Designing an antibody against a Knr4/Smi1-like protein

The target is a Knr4/Smi1-like domain-containing protein from Bacillales: MAEIFGSHKNLSLEQIEKFEIEYNVKLTKLYKIFLLKWNGGKVAPNLFTISGEQGRSVLNVFYGIGDMYDNLADFIDIMDERLPAGFIPIGDDPAGNAICLGTKEPYYEKIYFWDHEQEPENSDDMSNMYFLANNIEEFLNSLYGEDEQNNS

The starting antibody Fv, numbered sequentially along each chain, is: VH: EVQLLESGGGLVQPGGSLRLSCAASGFTFSDFAMSWVRQAPGKGLEWVSAIDDDGGSTYYADSVKGRFTISRDNSKNTLYLQMNSLRAEDTAVYYCVKGLLKKIKFGIFIIDSWGRGTTVTVSS VL: QSVLTQPPSVSEAPGQRVTIACSGSSSNIGRHPVSWYQQLPGKAPTLLIYYSKRRPSGVSDRFSGSKSGTSASLAISGLQSEDEADYYCAASDSSTNSLVFGGGTKVTVL

Predicted structure:
Amino acid sequence: MAEIFGSHKNLSLEQIEKFEIEYNVKLTKLYKIFLLKWNGGKVAPNLFTISGEQGRSVLNVFYGIGDMYDNLADFIDIMDERLPAGFIPIGDDPAGNAICLGTKEPYYEKIYFWDHEQEPENSDDMSNMYFLANNIEEFLNSLYGEDEQNNS
Amino acid sequence: EVQLLESGGGLVQPGGSLRLSCAASGFTFSDFAMSWVRQAPGKGLEWVSAIDDDGGSTYYADSVKGRFTISRDNSKNTLYLQMNSLRAEDTAVYYCVKGLLKKIKFGIFIIDSWGRGTTVTVSS
Amino acid sequence: QSVLTQPPSVSEAPGQRVTIACSGSSSNIGRHPVSWYQQLPGKAPTLLIYYSKRRPSGVSDRFSGSKSGTSASLAISGLQSEDEADYYCAASDSSTNSLVFGGGTKVTVL
């Protein structure tokens, strides 16, 4: 089970809903449950597999709601018009790639990897988007450490 | 309080070299991308180069590629710009600038803080 | 020629509103957030607006930014003599992997 640490001040459902109104975004059910437990933070273990072809990466941080450095509002603004419609960034890796949450069908709740080195001309082109998990909880449960890869 | 103190500017002949330094304080230097921006006399701002927080990625304007090298020493809280094969058009005030973000994330550079600049004059 | 296009100067009387246009392309403003920098005479620039519309702590709410398509705008309301400066827009450019600036706009208070 992955452990989240360095999480920020706990959120109420009211604060999350105020954020949704202010930034005109509709967060997903399971992701809001996640935010109620952990307002951003670092994760251990933090390795994840993108695919056999793309390899693996390291989860750097989940964004939180508030005035912290790695905040959700700022990265939604940064990635505005760069992500396919119906996605928001919720975290990143050390190389500047994004971990994204689908907010609308057919990607509702789904977690994707966005590869900045393969960014397409049309932001709705999914060619640099790689499926990671069906929801945030599944993604957390998929994280592993270096020792797990070395075990036989 | 963020402080960025540039040094190493001066008068140099065309074809010469200079090394600029920027001593940083008032923030955790190793947490932020850094950059150099220059301004020729009476002209606008021109981006020169950028480096991510650990030095793993570097970026250069076309006008300086192959001649300039950005680097950092996080143990000394210092940013560097090695300038070789200098030309008259490199004459400018060079500003050390602190990025807003840790990485040059998603290809984005936003300047949070500026130094006071150091003057480089390339003249025969 | 600067990559982003700004008018070279604008002027207005004290208390009035000025706007500064910044025009770019799909590879810069159309894809990336805009920042604005104020350069007072003889000084280094300072950050005025980031993420197209946000103000850092300490920047007056008389300054506002906006972005639409491949264009951005800075507005200064309640114009004061201390607002006389050069103003630069900037954005990242994905076609050149660089930061690009506008040519700057000199604001004069009449």

Every structure here is modelled, and every verdict on binding is a prediction rather than a measurement.

How would you rate H:G107->E as a change to binding? Harmful, most likely. H: marks the heavy chain and L: the light, while target residues go unprefixed. H:G107, in CDR-H3, has no lasting contact with the target, yet with glutamate there the model cannot place the antibody reliably. Perhaps the loop needs glycine's flexibility, or another negative charge is unwelcome on this acid-rich surface. The starting design remains the running best.

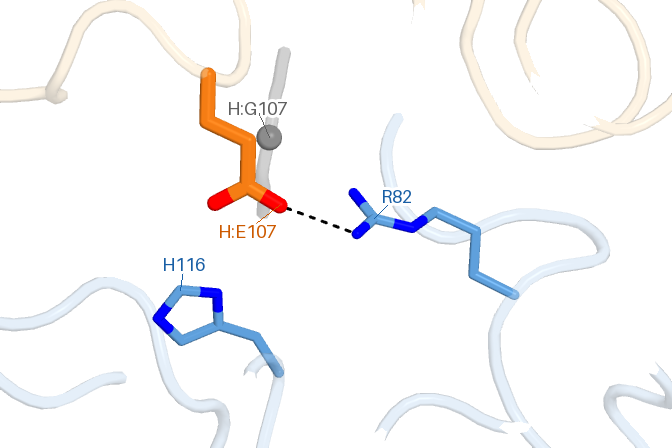
H:G107->E near target R82 and H116, with the old side chain in gray, the new one in orange and target residues in blue. In every panel, a dashed line is a polar contact in that particular model; the discussion ignores those that don't recur across predictions.

How does H:F32->L/H:I110->L/L:G30->R change affinity for the target? It probably raises it. In CDR-L1, arginine forms a salt bridge with E121 where glycine had no steady partner. In CDR-H1, leucine rests against Y69 as phenylalanine did, and neighboring H:D31 joins it. In CDR-H3, H:L110 now grazes I78, while H:L101 loses touch with F75. The new charge pair is a plausible help, but the swaps come together and none can claim the credit. All three enter the running best.

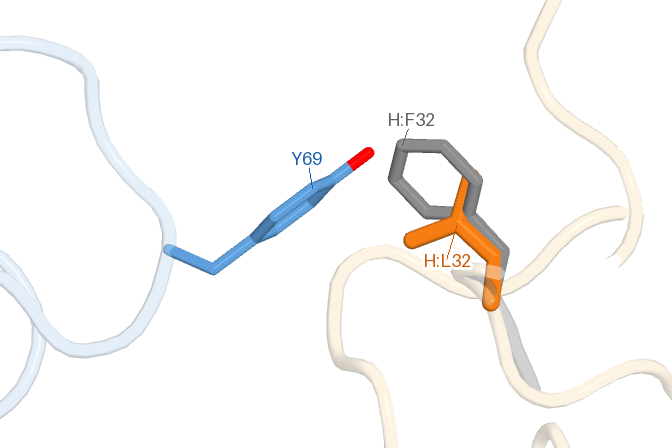
H:F32->L beside target Y69, with the old binder laid onto the new pose.

How is binding affected by L:Y51->P? Negatively, the model predicts. This CDR-L2 tyrosine lies across D74, D77 and I78 on a target helix. Proline still meets the aspartates but no longer reaches I78. H:L101 also trades I78 for F75, while L:Y50 picks up D74 and L:R54 picks up Y23. Those additions apparently cannot replace a broad aromatic ring, and proline may also strain the loop. The tyrosine stays.

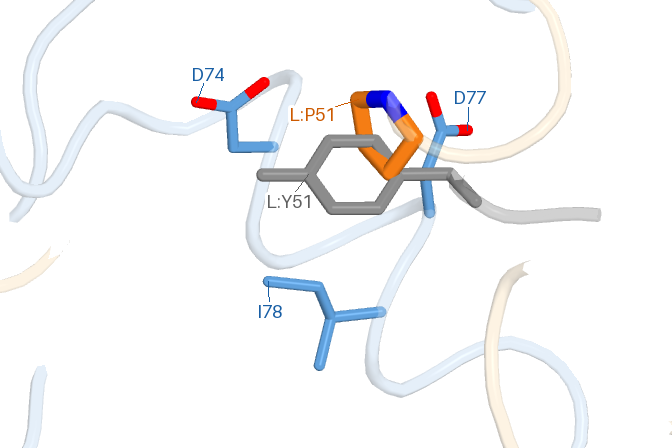
L:Y51->P with target D74, D77 and I78.

True or false: the H:L32->F/H:I108->P/L:R30->G variant and the running best bind about equally? False; the variant is predicted to bind worse. Phenylalanine still meets Y69, and proline in CDR-H3 still meets I78, but glycine gives up the E121 salt bridge and only brushes E81. The antibody also shifts on the target. H:L101 regains F75, but H:D31 leaves Y69, and H:K105 loses both F75 and its salt bridge with D70. The lost charge pairs could explain the decline, though we cannot blame any one swap. None is kept.

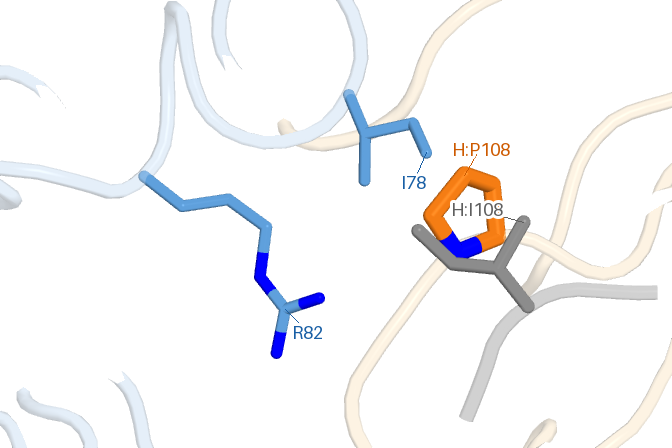
H:I108->P with target I78 and R82.

Is H:L100->R expected to enhance affinity or reduce it? It is expected to enhance it. The leucine in CDR-H3 has no stable target contact, whereas the longer, positively charged arginine reaches D74 and forms a salt bridge. L:R54 gives up its own bridge to D74 and settles against Y23. Since the aspartate changes partners, the contacts only partly explain the gain; extra positive charge near an acidic helix may be useful in itself. This becomes the running best.

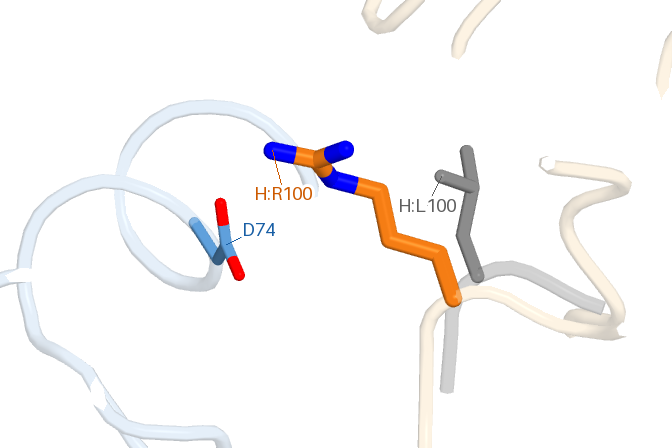
H:L100->R with target D74.

What rating would you give H:L32->Y/H:L101->F/L:R31->G? Very harmful, most likely. In the running best, H:L32 touches Y69 and H:L101 touches I78. L:R31, in CDR-L1, lies against R82 and E121, forms a salt bridge with E119, and hydrogen-bonds to the backbone of P120 and E121. The variant has no dependable bound arrangement to inspect. Glycine can do none of that arginine's work, which makes it a natural suspect, but the bulkier aromatic rings could also crowd the interface. All three swaps are dropped.

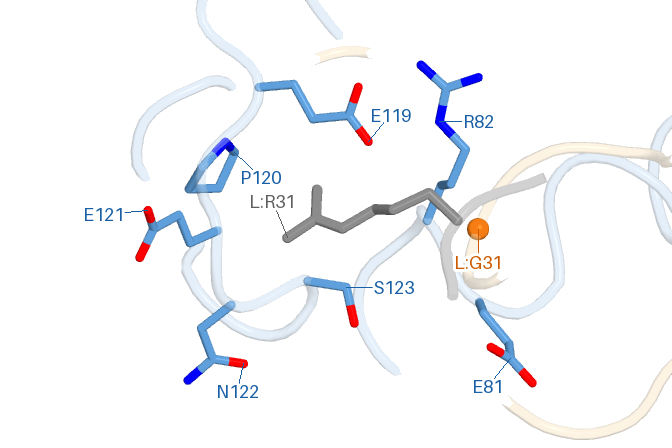
L:R31->G with target R82 and the loop around E119, P120 and E121.

What does L:P33->V do to affinity? It probably increases it. Both proline and valine at this CDR-L1 position sit against I78, and nothing changes elsewhere, so the contacts do not explain the result. Valine's branched side chain may fit the isoleucine more snugly, or removing proline's ring may let the backbone relax. Valine joins the running best.

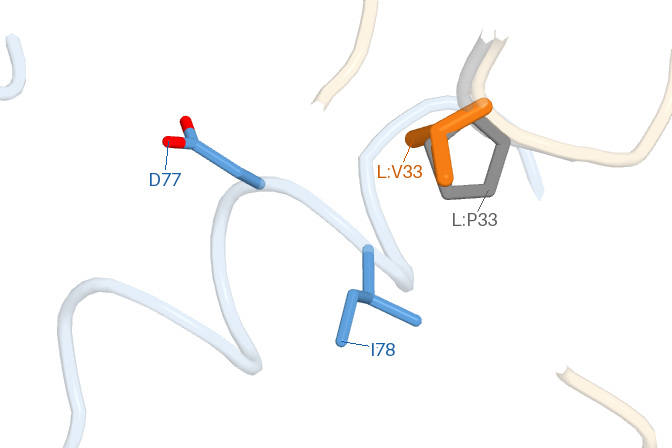
L:P33->V with target D77 and I78.

And how is binding affected by H:G56->S? It isn't, really, according to the prediction. This CDR-H2 position lies away from the target, and neither glycine nor serine makes a persistent contact. The added hydroxyl presumably has nothing to offer the interface. The running best keeps its glycine.

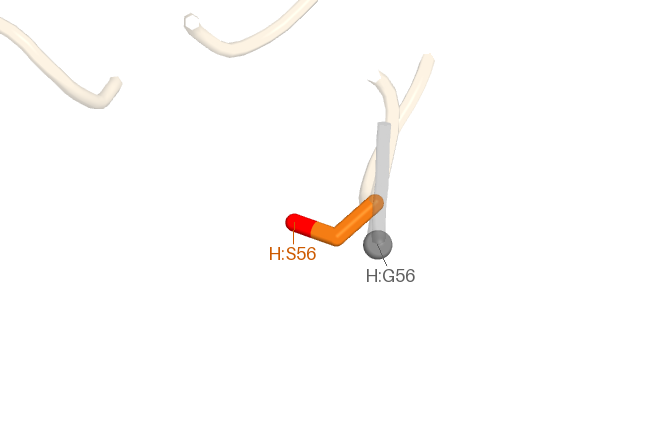
H:G56->S, with no target residue close enough to be drawn.

Suppose we claim that H:K102->R/L:R30->G/L:V33->P binds about as well as the running best. True or false? False; its computed binding is weaker. Arginine in CDR-H3 leans on Y69 as lysine did, and proline meets I78 as valine did. Glycine, however, merely skims E81, where L:R30 had a salt bridge and a backbone hydrogen bond with E121. H:R100 recovers its bridge to D74, which evidently comes and goes between models. Valine has already beaten proline on its own, so that reversal probably contributes, and losing L:R30 may add to the cost. The running best stands.

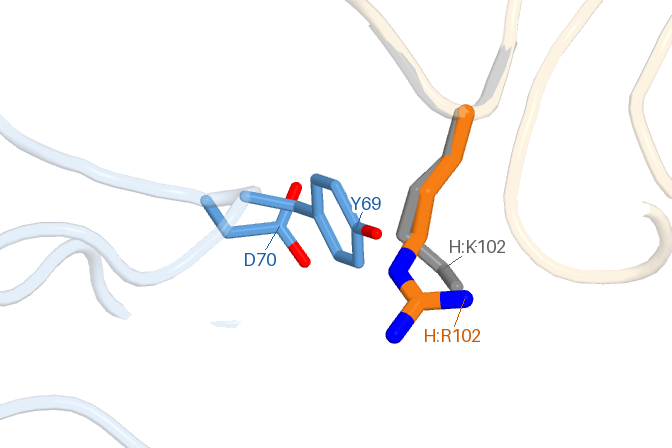
H:K102->R with target Y69 and D70.

Should we expect H:F106->V to enhance or reduce affinity? We should expect a reduction. This CDR-H3 phenylalanine nestles among F75, M79, G96, N97, A98 and W114, while its backbone hydrogen-bonds to R82. Valine retains only F75, and next door H:K105 loses F75 and its D70 salt bridge. Valine is hydrophobic too, but it seems too short to fill the pocket and steady the loop. Phenylalanine is retained.

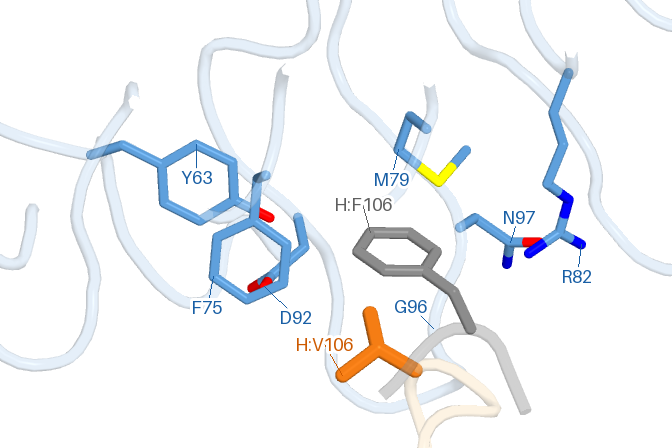
H:F106->V with target F75, M79, R82, G96 and N97.

How would you rate H:L32->F/H:L101->R/H:K105->P? Severely harmful, in all likelihood. H:K105 bridges D70 and D92 and lays its chain against F75; proline holds on to none of them. Arginine at H:101 keeps F75 and gives up I78, while adding a salt bridge with D70 and both side-on and backbone contact with Y69. H:K102 also gains a hydrogen bond to Y69, but H:F32 and H:D31 come away from it. H:F106 gains H116 while losing F75 and its bond to R82. Removing the lysine and stiffening the loop is a plausible cause, though it is not isolated. A new salt bridge does not rescue this combination, which is set aside.

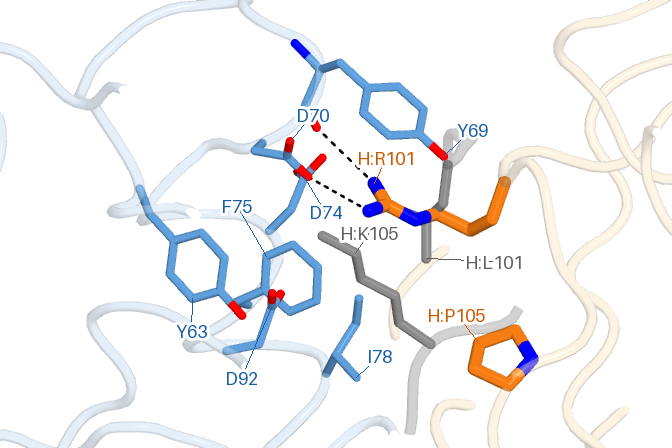
H:L101->R/H:K105->P with target Y69, D70, F75, I78 and D92.

How does L:H32->A change affinity? It probably leaves it about the same. The CDR-L1 histidine only skirts R82, and alanine has no regular contact, so little is lost directly. More surprisingly, L:R30 loses its salt bridge and hydrogen bond with E121 at no clear cost, which warns us against crediting that pairing too heavily. The histidine remains.

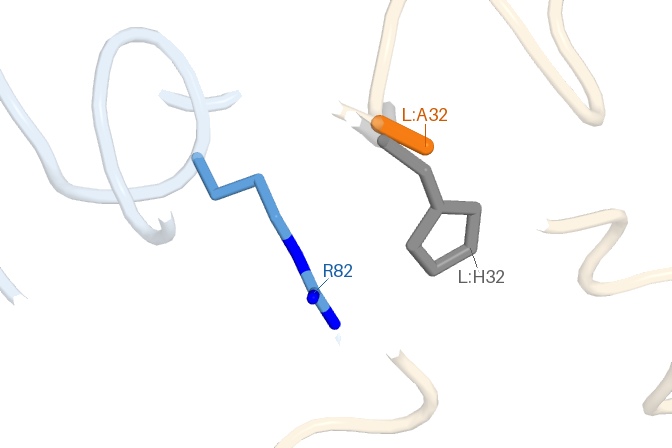
L:H32->A with target R82.

How is binding affected by H:K102->R alone? Hardly at all, in the model. Both side chains are long and positively charged, and both rest on Y69, so they appear interchangeable here. This suggests that the two light-chain reversals account for the decline in the earlier trial containing this swap. The running best keeps lysine.

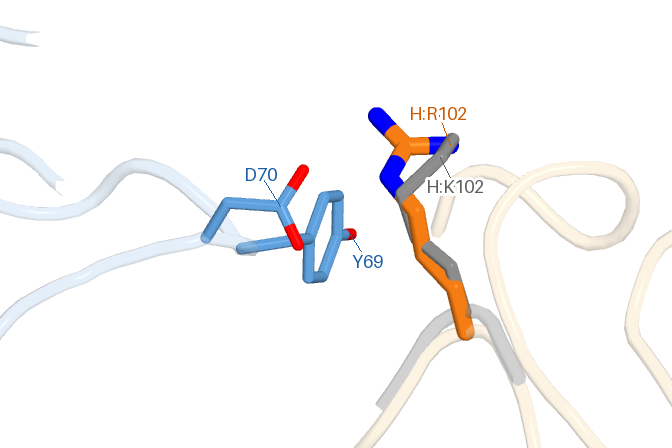
H:K102->R on its own, with target Y69 and D70.

True or false: H:I108->A and the running best bind about equally? False; the variant is predicted to bind better. Isoleucine presses against I78, whereas alanine scarcely reaches it, but H:L110 now settles firmly onto that residue. L:R30 loses its backbone hydrogen bond to E121 while keeping the salt bridge. Trimming one side chain may make room for a nearby one to fit better. Alanine is carried forward.

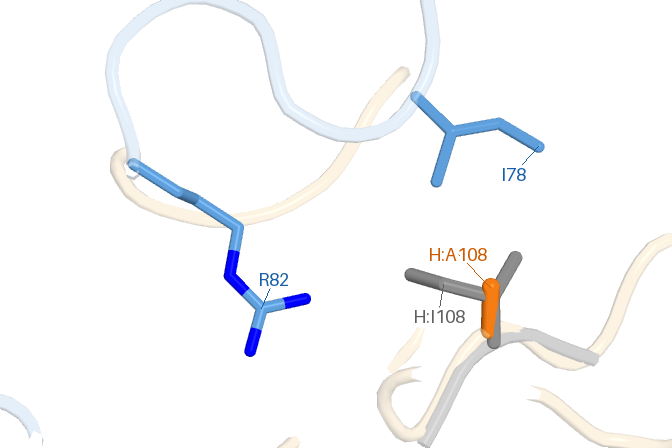
H:I108->A with target I78 and R82.

That design is the overall best, with a confidently modelled interface and far better predicted binding than the start. It carries H:F32->L/H:L100->R/H:I108->A/H:I110->L/L:G30->R/L:P33->V, and its sequence is: VH: EVQLLESGGGLVQPGGSLRLSCAASGFTFSDLAMSWVRQAPGKGLEWVSAIDDDGGSTYYADSVKGRFTISRDNSKNTLYLQMNSLRAEDTAVYYCVKGRLKKIKFGAFLIDSWGRGTTVTVSS VL: QSVLTQPPSVSEAPGQRVTIACSGSSSNIRRHVVSWYQQLPGKAPTLLIYYSKRRPSGVSDRFSGSKSGTSASLAISGLQSEDEADYYCAASDSSTNSLVFGGGTKVTVL

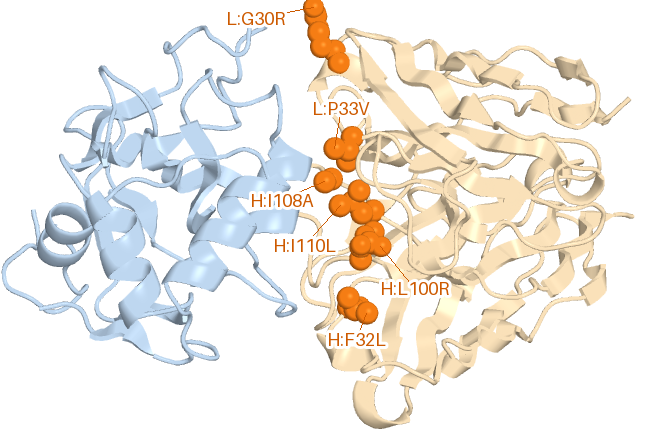
The whole final complex, with the target in pale blue, the binder in pale orange and side chains that differ from the start as orange spheres.

So what does this target want? The predictions favor a hydrophobic center, with a large aromatic at H:106 filling the pocket by F75, M79 and W114. Around I78, they favor leucines at H:101 and H:110, valine at L:33 and tyrosine at L:51, with a small residue at H:108. Y69 is covered by H:D31, H:L32 and either lysine or arginine at H:102.

Around that center, they favor positive side chains facing the target's acids: H:K105 for D70 and D92, L:R31 for E119 and E121, and L:R54 for D77. Arginine is also favored at H:100, although its D74 bridge is absent from the final model, and more tentatively at L:30. They argue against glutamate at H:107, proline at L:51 and shrinking H:106 to valine. Judging only from combined swaps, they also discourage proline at H:105 or H:108 and stripping L:R31 down to glycine.